How can a small protein grip a surface where acidic side chains sit among aromatic rings, prolines and exposed backbone? Charged and polar groups need partners when they leave water, while nonpolar ones favor close packing. That was the problem posed by this site on a CBS domain-containing protein from Bdellovibrio.

The target sequence: MKIALKDHMTRKLITVSKDATAAEALRLMTNYWIRHLPVLDEEEDYIVGMLSERDLLRSPHTETPVGKLMSSPLKTFPIEAPMKAVVDAMIEEKVSAFLITKDDEVVGIVTSEDMLVLLDQILKKDESSDAPWVLGDLFANPLLQRTAYLVGQAGV

The starting design, a 68-residue minibinder: RRELILRVWAEQARERAPLLRLIAQAEREVEAAGPGGRAERERLRALKRALHKLNLEQNHEASEIYSQ

In silico complex, binder last:
């Protein structure tokens, strides 16, 4: 089964300045119903980090600059990378989002929630198959096992 | 393979550390120089670009390990 990053990534990035406040970042996450914001260095015009909803919970102050809360260095995968590589990295690095690059430019984002969407698609196809699915197939399929693990982590 | 990933992460962090220290110093120099510190701002910008390039190279390295 071949699953391409380009078909499952989000291309429209909602970014936040590293100089913005935690309150502004929270408002963006709420307004756009997202849990991750790529952090832009507006002066240099490139993304320097990632801010998660969890990062915001660690800040006691709404005025804290995003640059002080964000995860750095930025973590990326090239668009040509296998989806399995991204999933493996999410599990082993305990990271819930990666930026996707093409020719060293950021072109998208993938998250653990995107993996949940993918798992749902796999499970719906299995349910609509002429052949009955069996629980053993789920436990024997390493990709499905890894995706189920990520669902447990993404619920945080 | 997990041991390889852990060694690579440690090496990558060691590669970034001197550049992060230089950036922190350059940031202090920009603050001290104030609005007239064009040379200090240009040095800080060059250091930030060097870190960005290093990060791109390190991401490529890590992605290749996971893709094997």
């Amino acid at each position: 089964m071949k699953i391409a990053l380009k078909d499952h990534m989000t291309r429209k990035l909602i970014t936040v300045s590293k100089d913005a406040t935690a309150a502004e970042a929270l408002r963006l996450m709420t307004n756009y119903w997202i849990r991750h914001l790529p952090v832009l260095d507006e002066e240099e015009d490139y993304i320097v980090g990632m801010l998660s909803e969890r990062d915001l919970l660690r800040s006691p102050h709404t005025e804290t600059p995003v640059g002080k809360l964000m995860s750095s260095p930025l973590k990326t995968f090239p668009i040509e990378a296998p989806m399995k590589a991204v999933v493996d990295a999410m599990i082993e690095e305990k990271v819930s989002a990666f930026l996707i690059t093409k020719d060293d430019e950021v072109v998208g984002i993938v998250t653990s929630e995107d993996m949940l969407v993918l798992l749902d698609q796999i499970l719906k196809k299995d349910e609509s198959s002429d052949a009955p699915w069996v629980l053993g197939d789920l436990f024997a399929n390493p990709l499905l096992q890894r995706t189920a693990y990520l669902v447990g982590q993404a619920g945080v | 393979r997990r041991e390889l990933i852990l060694r690579v992460w440690a090496e990558q962090a060691r590669e970034r550390a001197p550049l992060l220290r230089l950036i922190a110093q350059a940031e202090r120099e920009v603050e001290a120089a104030g609005p007239g510190g064009r040379a200090e701002r240009e040095r800080l910008r060059a250091l930030k670009r060097a870190l960005h390039k290093l990060n791109l190279e390190q991401n490529h390295e890590a992605s290749e390990i996971y893709s094997q």

All structures and binding effects here were computed, so experiments might tell a different story. Each round made replacements in the template, the best design so far, which was initially this starting design.

## Round 1: Along the second helix

With L56V, N59F and S63R, the design was predicted to bind far worse. In the template, Leu56 had touched target Asp104, Asn59 had hydrogen-bonded to the backbone of target Leu74 and Thr76, and Ser63 had rested against target Phe77 and Pro78. Phenylalanine could not supply those bonds, but the variant's placement was too uncertain to establish a cause.

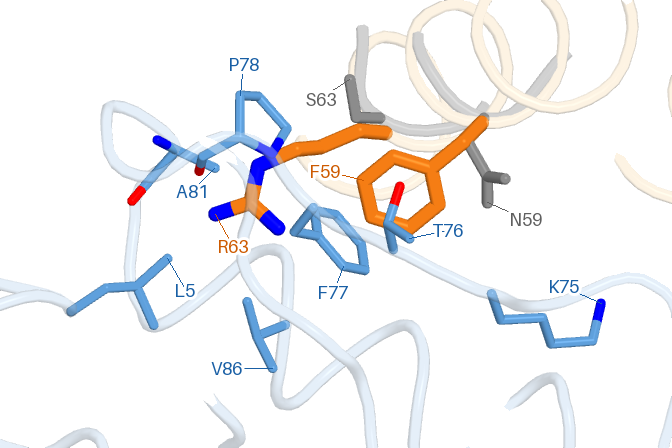
N59F and S63R overlaid on the template's pose near target Lys75, Thr76, Phe77 and Pro78, with old side chains gray, new ones orange and target residues blue. Only one of the repeated predictions is pictured each time, with dashes for its possible hydrogen bonds; the text follows the consensus of the predictions, so the two can differ.

## Round 2: Positions 55 and 56

N55L with L56Q came out far behind in the prediction. Binder Asn55 had hydrogen-bonded to the backbone of target Leu74. The pair reversed the polar and nonpolar pattern of these neighbors, and no reliable pose emerged to show which change mattered.

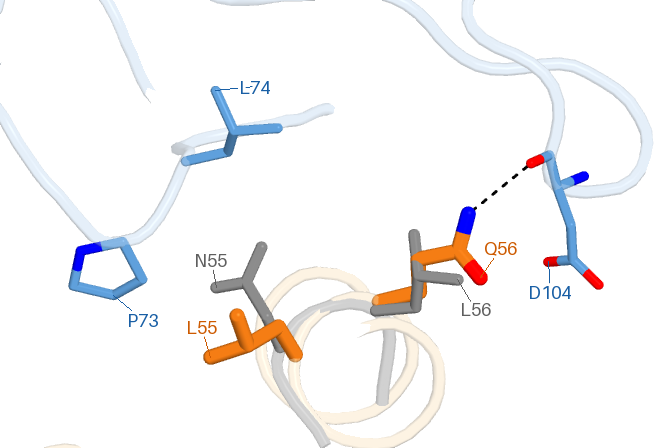
N55L and L56Q near target Pro73, Leu74 and Asp104.

## Round 3: Charge and size

R45E plus S63L was far inferior by the score. Arg45, on the binder's second helix, had formed a salt bridge with target Glu44. Glutamate may have repelled that partner, and binder Leu63 may have crowded target Phe77, though the new contacts were unresolved.

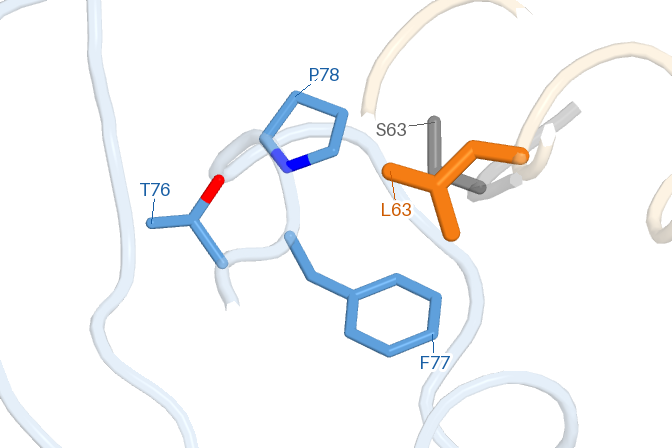
S63L overlaid on the template's pose beside target Thr76, Phe77 and Pro78.

## Round 4: Two rings and a lysine

The prediction put R2K, L56F and N59H far behind. Arg2, on the binder's first helix, had only grazed target Glu92. The rings replaced better-connected residues, making them likelier suspects, but there was no dependable pose to check.

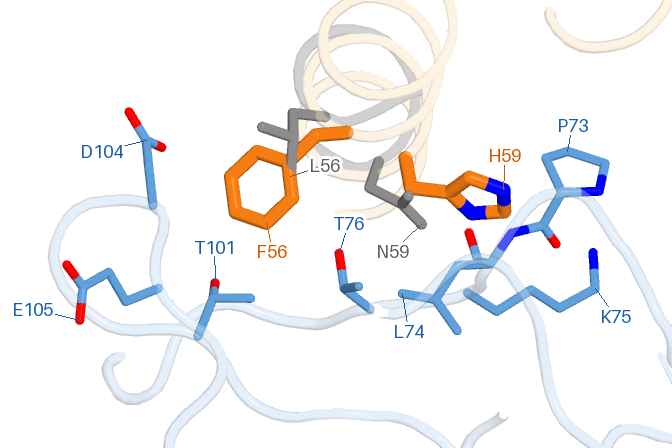
N59H and L56F near target Leu74, Lys75, Thr76 and Asp104.

## Round 5: Polar replacements

R2K, N55R and S63T together were predicted to bind far worse. Arginine lengthened the side chain that had met target Leu74, and threonine added a methyl where serine had met target Phe77. Crowding was plausible, but the binder could not be placed with confidence.

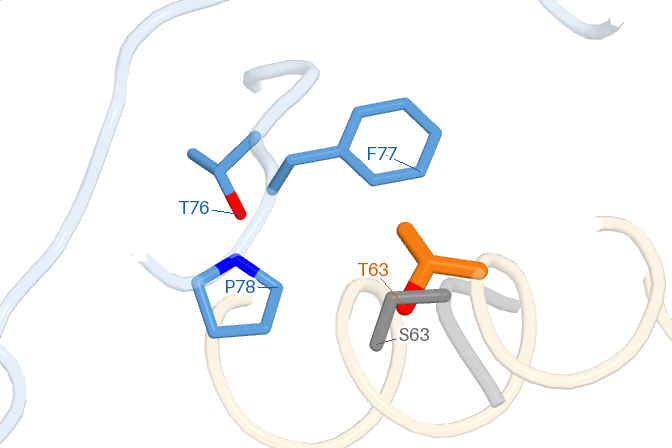
S63T beside target Thr76, Phe77 and Pro78.

## Round 6: Across both helices

By the score, I5Y, W9R and H52I made a far inferior design. On the binder's first helix, Ile5 had brushed target Glu92 and Trp9 had hydrogen-bonded to target Glu93. On its second, His52 had leaned against target Tyr46. The new arrangement was too uncertain to explain the drop.

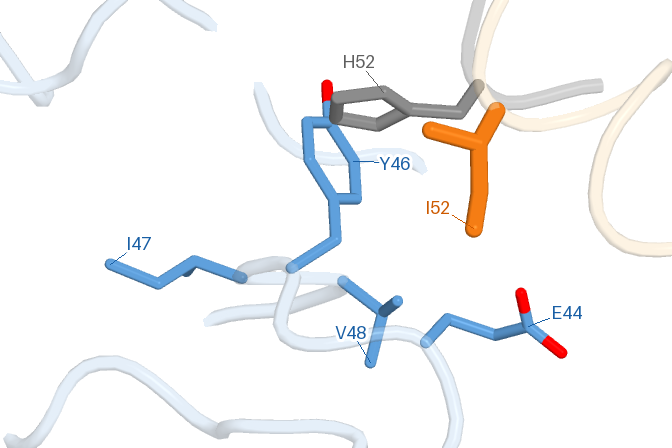
H52I near target Glu44, Tyr46, Ile47 and Val48.

## Round 7: Positions 5, 48 and 66

I5R, K48Q and Y66V came out far behind in the prediction. Binder Lys48 had formed a salt bridge with target Asp41. Binder Tyr66, late in the second helix, had nestled among target Phe77, Ala85, Asp88, Ala89 and Glu92 while hydrogen-bonding to Glu93. No trustworthy pose remained, perhaps because glutamine lacked the charge and valine the reach.

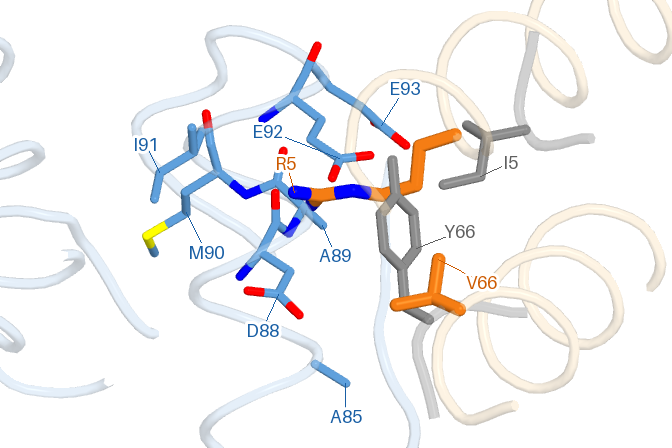
Y66V and I5R overlaid on the template's pose near target Ala85, Ala89, Glu92 and Glu93.

## Round 8: An amide and a hydroxyl

Pairing N59K with Y66F was far inferior by the score. The replacements removed the amide that had bonded to the target backbone and the hydroxyl suited to target Glu93. Either loss may have mattered, since the new contacts could not be determined.

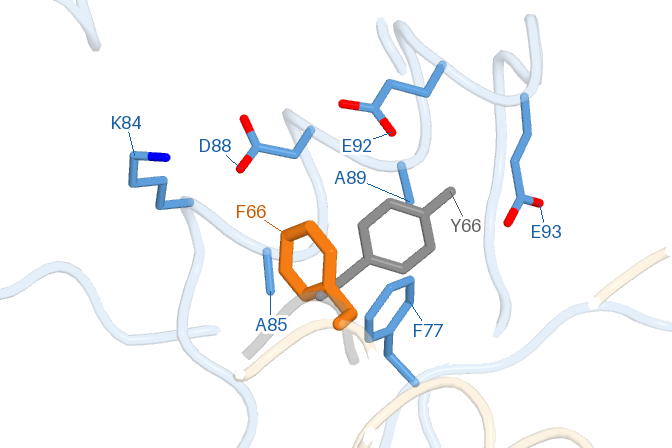
Y66F overlaid on the template's pose near target Phe77, Ala89 and Glu93.

## Round 9: Positions 48, 52 and 66

The variant carrying K48D, H52L and Y66V was predicted to bind far worse. It put an acid where lysine had faced target Asp41 and Glu44, and removed the rings that had met target Tyr46 and Phe77. Repulsion and lost packing were both possible, though its pose was unreliable.

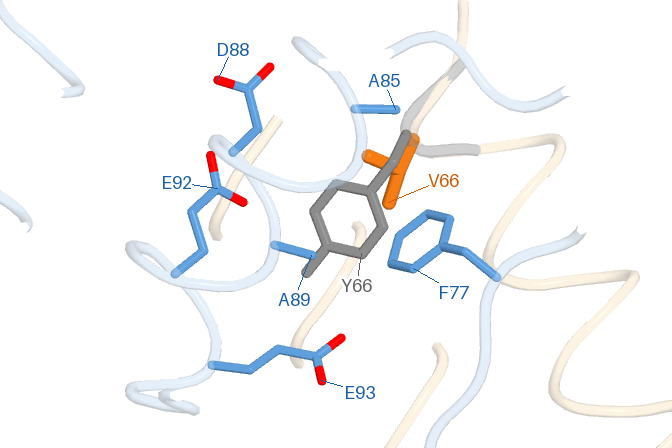
Y66V overlaid on the template's pose near target Phe77, Ala85, Ala89 and Glu93.

## Round 10: Lysine, leucine and tryptophan

R16K, H52L and Y66W fell far behind in the prediction. Binder Trp66 kept most of tyrosine's contacts, including the bond to target Glu93, and binder Leu52 still met target Tyr46. On the first helix, however, Lys16 only skimmed target Pro73, where arginine had packed. Salt bridges from binder Arg1 to target Glu92 and binder Lys48 to target Asp41 also vanished, suggesting a cost beyond the replaced positions.

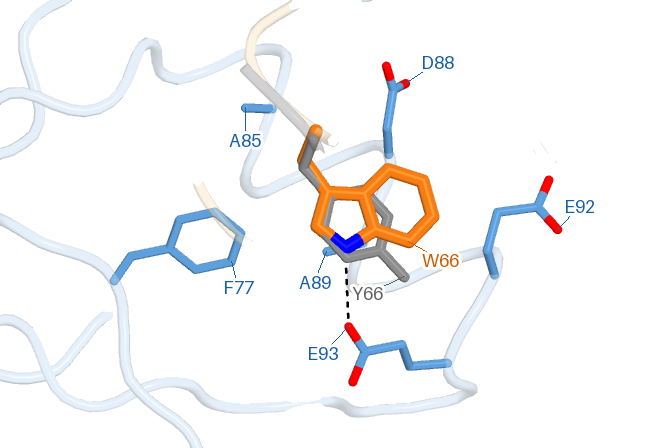
Y66W among target Phe77, Ala85, Ala89 and Glu93.

## Round 11: Moving an arginine

R45Q with Y66R was inferior by the score. Binder Gln45 still touched target Glu44 but lost the salt bridge. Binder Arg66 gained one with target Glu93, yet lay near the target's positive Lys75 and gave up contact with Ala85, Asp88 and Glu92. The new bridge apparently did not repay those costs, and the starting design remained the template.

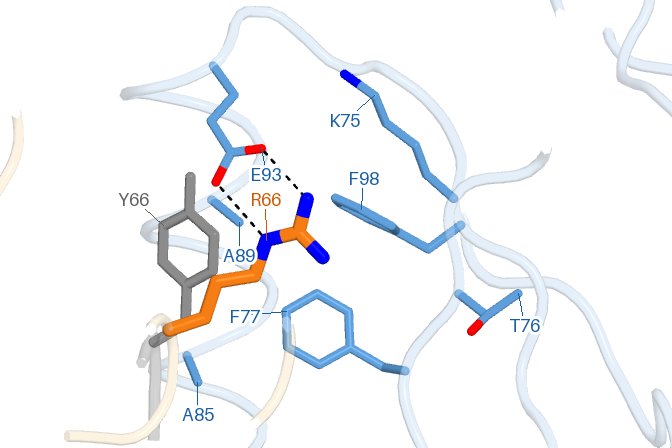
Y66R near target Lys75, Phe77, Glu93 and Phe98.

## Round 12: Positions 9 and 61

W9R with E61I was predicted to bind better and became the template. Binder Arg9 traded tryptophan's packing and hydrogen bond with target Glu93 for a salt bridge, despite nearby target Lys75. Binder position 61, on the second helix, had no steady target contact before or after. Binder Asn55 lost its bond to target Leu74, so that bond seemed dispensable here. Neither replacement could be credited alone.

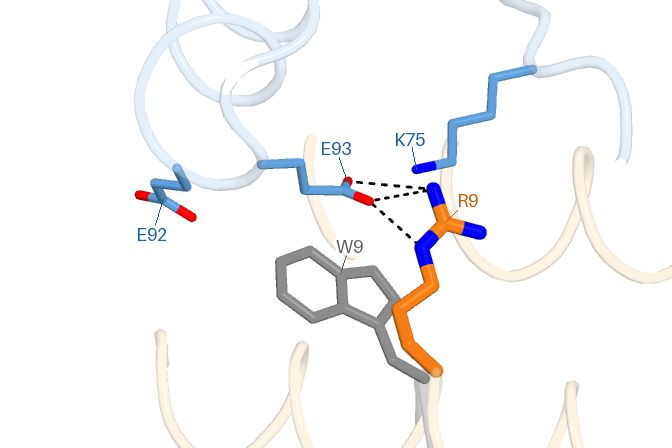
W9R near target Lys75, Glu92 and Glu93.

## Round 13: Positions 9, 55 and 58

R9W, N55D and Q58F came out ahead in the prediction, and all were carried forward alongside E61I. Binder Trp9 regained its contacts with target Glu93, and binder Asp55 settled against target Pro73, which asparagine had only brushed. Binder Arg2 gained a hydrogen bond to the backbone of target Glu92. Phe58, on the binder's second helix, made no lasting target contact, just like the glutamine before it. The contacts did not single out a cause.

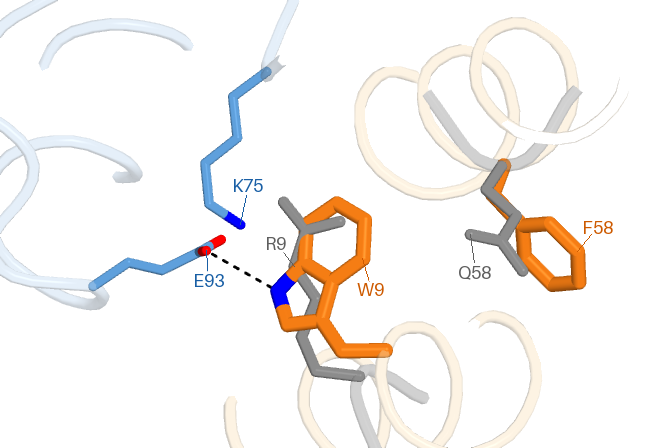
R9W and Q58F with target Lys75 and Glu93.

## Round 14: Positions 52 and 67

H52R and S67V together were predicted to bind worse than the new template. Binder Arg52 kept contact with target Tyr46 and bonded to the backbone of target Asp104, but lost histidine's contact with target Leu74. Binder Val67 hardly reached target Pro82, where serine had packed, and binder Ser63 slipped off target Pro78. Looser packing may have outweighed the added bond.

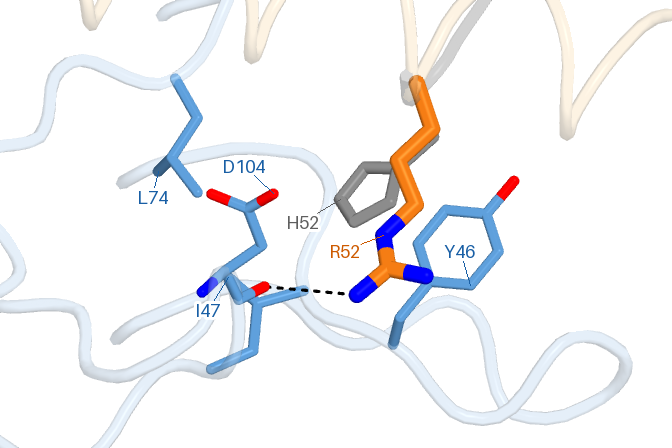
H52R near target Tyr46, Ile47, Leu74 and Asp104.

## Round 15: Similar side chains

By the score, K48R with L56I was inferior. Binder Ile56 touched target Asp104 as leucine had. Binder Arg48 switched the salt bridge from target Asp41 to Glu43 and lay near the target's positive Lys18, while binder Arg2 lost its backbone bond. Keeping the charge apparently did not preserve the geometry.

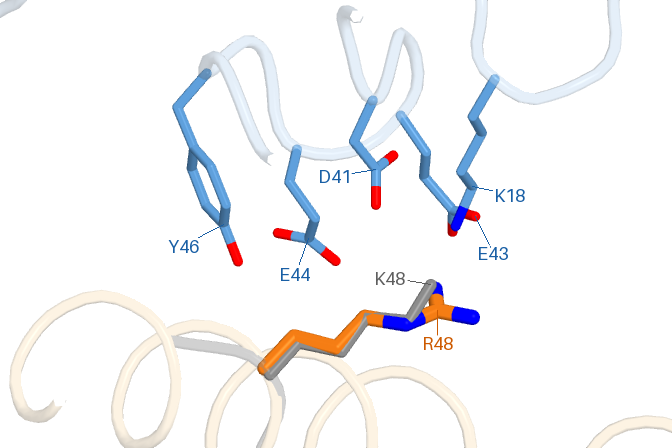
K48R near target Lys18, Asp41, Glu43 and Glu44.

## Round 16: Longer side chains

Q12R with D55E came out far behind in the prediction. Arg12, on the binder's first helix, packed against target Pro73, which glutamine had merely grazed. Binder Glu55 kept aspartate's contact with that proline, and binder Asn59 gained a hydrogen bond to target Thr76. These contacts did not explain the large drop.

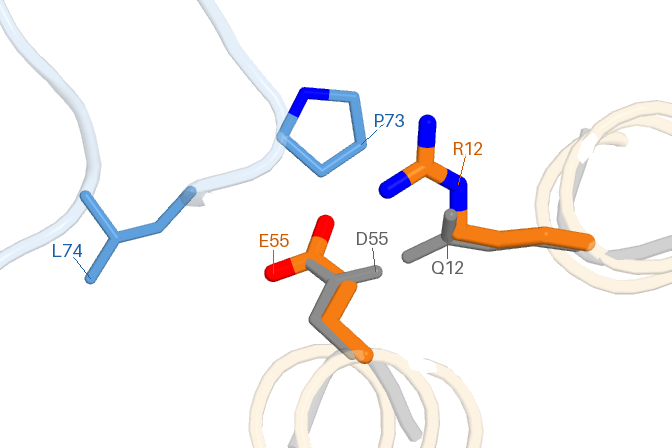
Q12R and D55E beside target Pro73 and Leu74.

## What the predictions favored

The best design came from round 13. It differed from the start by N55D, Q58F and E61I and was predicted to bind far better, although only binder position 55 among these steadily touched the target.

Its sequence: RRELILRVWAEQARERAPLLRLIAQAEREVEAAGPGGRAERERLRALKRALHKLDLEFNHIASEIYSQ

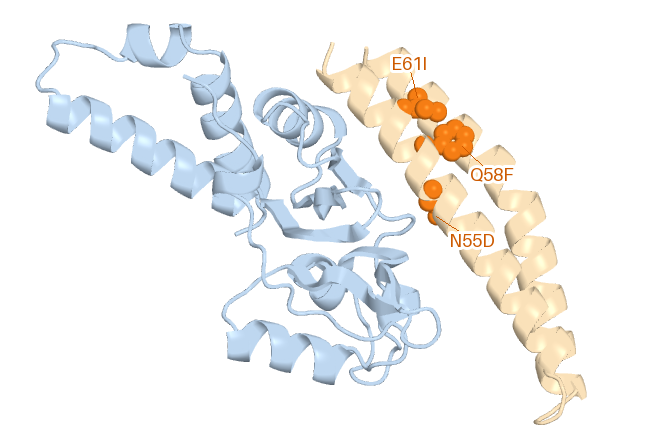
The final complex, with the target pale blue, the binder pale orange, and the N55D, Q58F and E61I side chains as orange spheres.

Because replacements always came in groups, preferences at single positions remained inferences. The predictions favored positive binder residues facing the target's acids: Arg1 at Asp88 and Glu92, Arg45 and Arg49 at Glu44, and Lys48 at Asp41. In between, they favored binder His52 against target Tyr46, a short polar residue such as Asp55 beside target Pro73, Leu56 against target Asp104, and the Asn59 amide bonding to the target backbone.

Near the binder's end, they favored small serines at 63 and 67 and a tyrosine at 66, whose ring packed against target Phe77 and Ala89 while it shared target Glu93 with binder Trp9. They disfavored designs that removed positive charge at binder position 45 or 48, enlarged 63, or replaced His52, Asn59 or Tyr66, even where a new salt bridge or hydrogen bond appeared in return.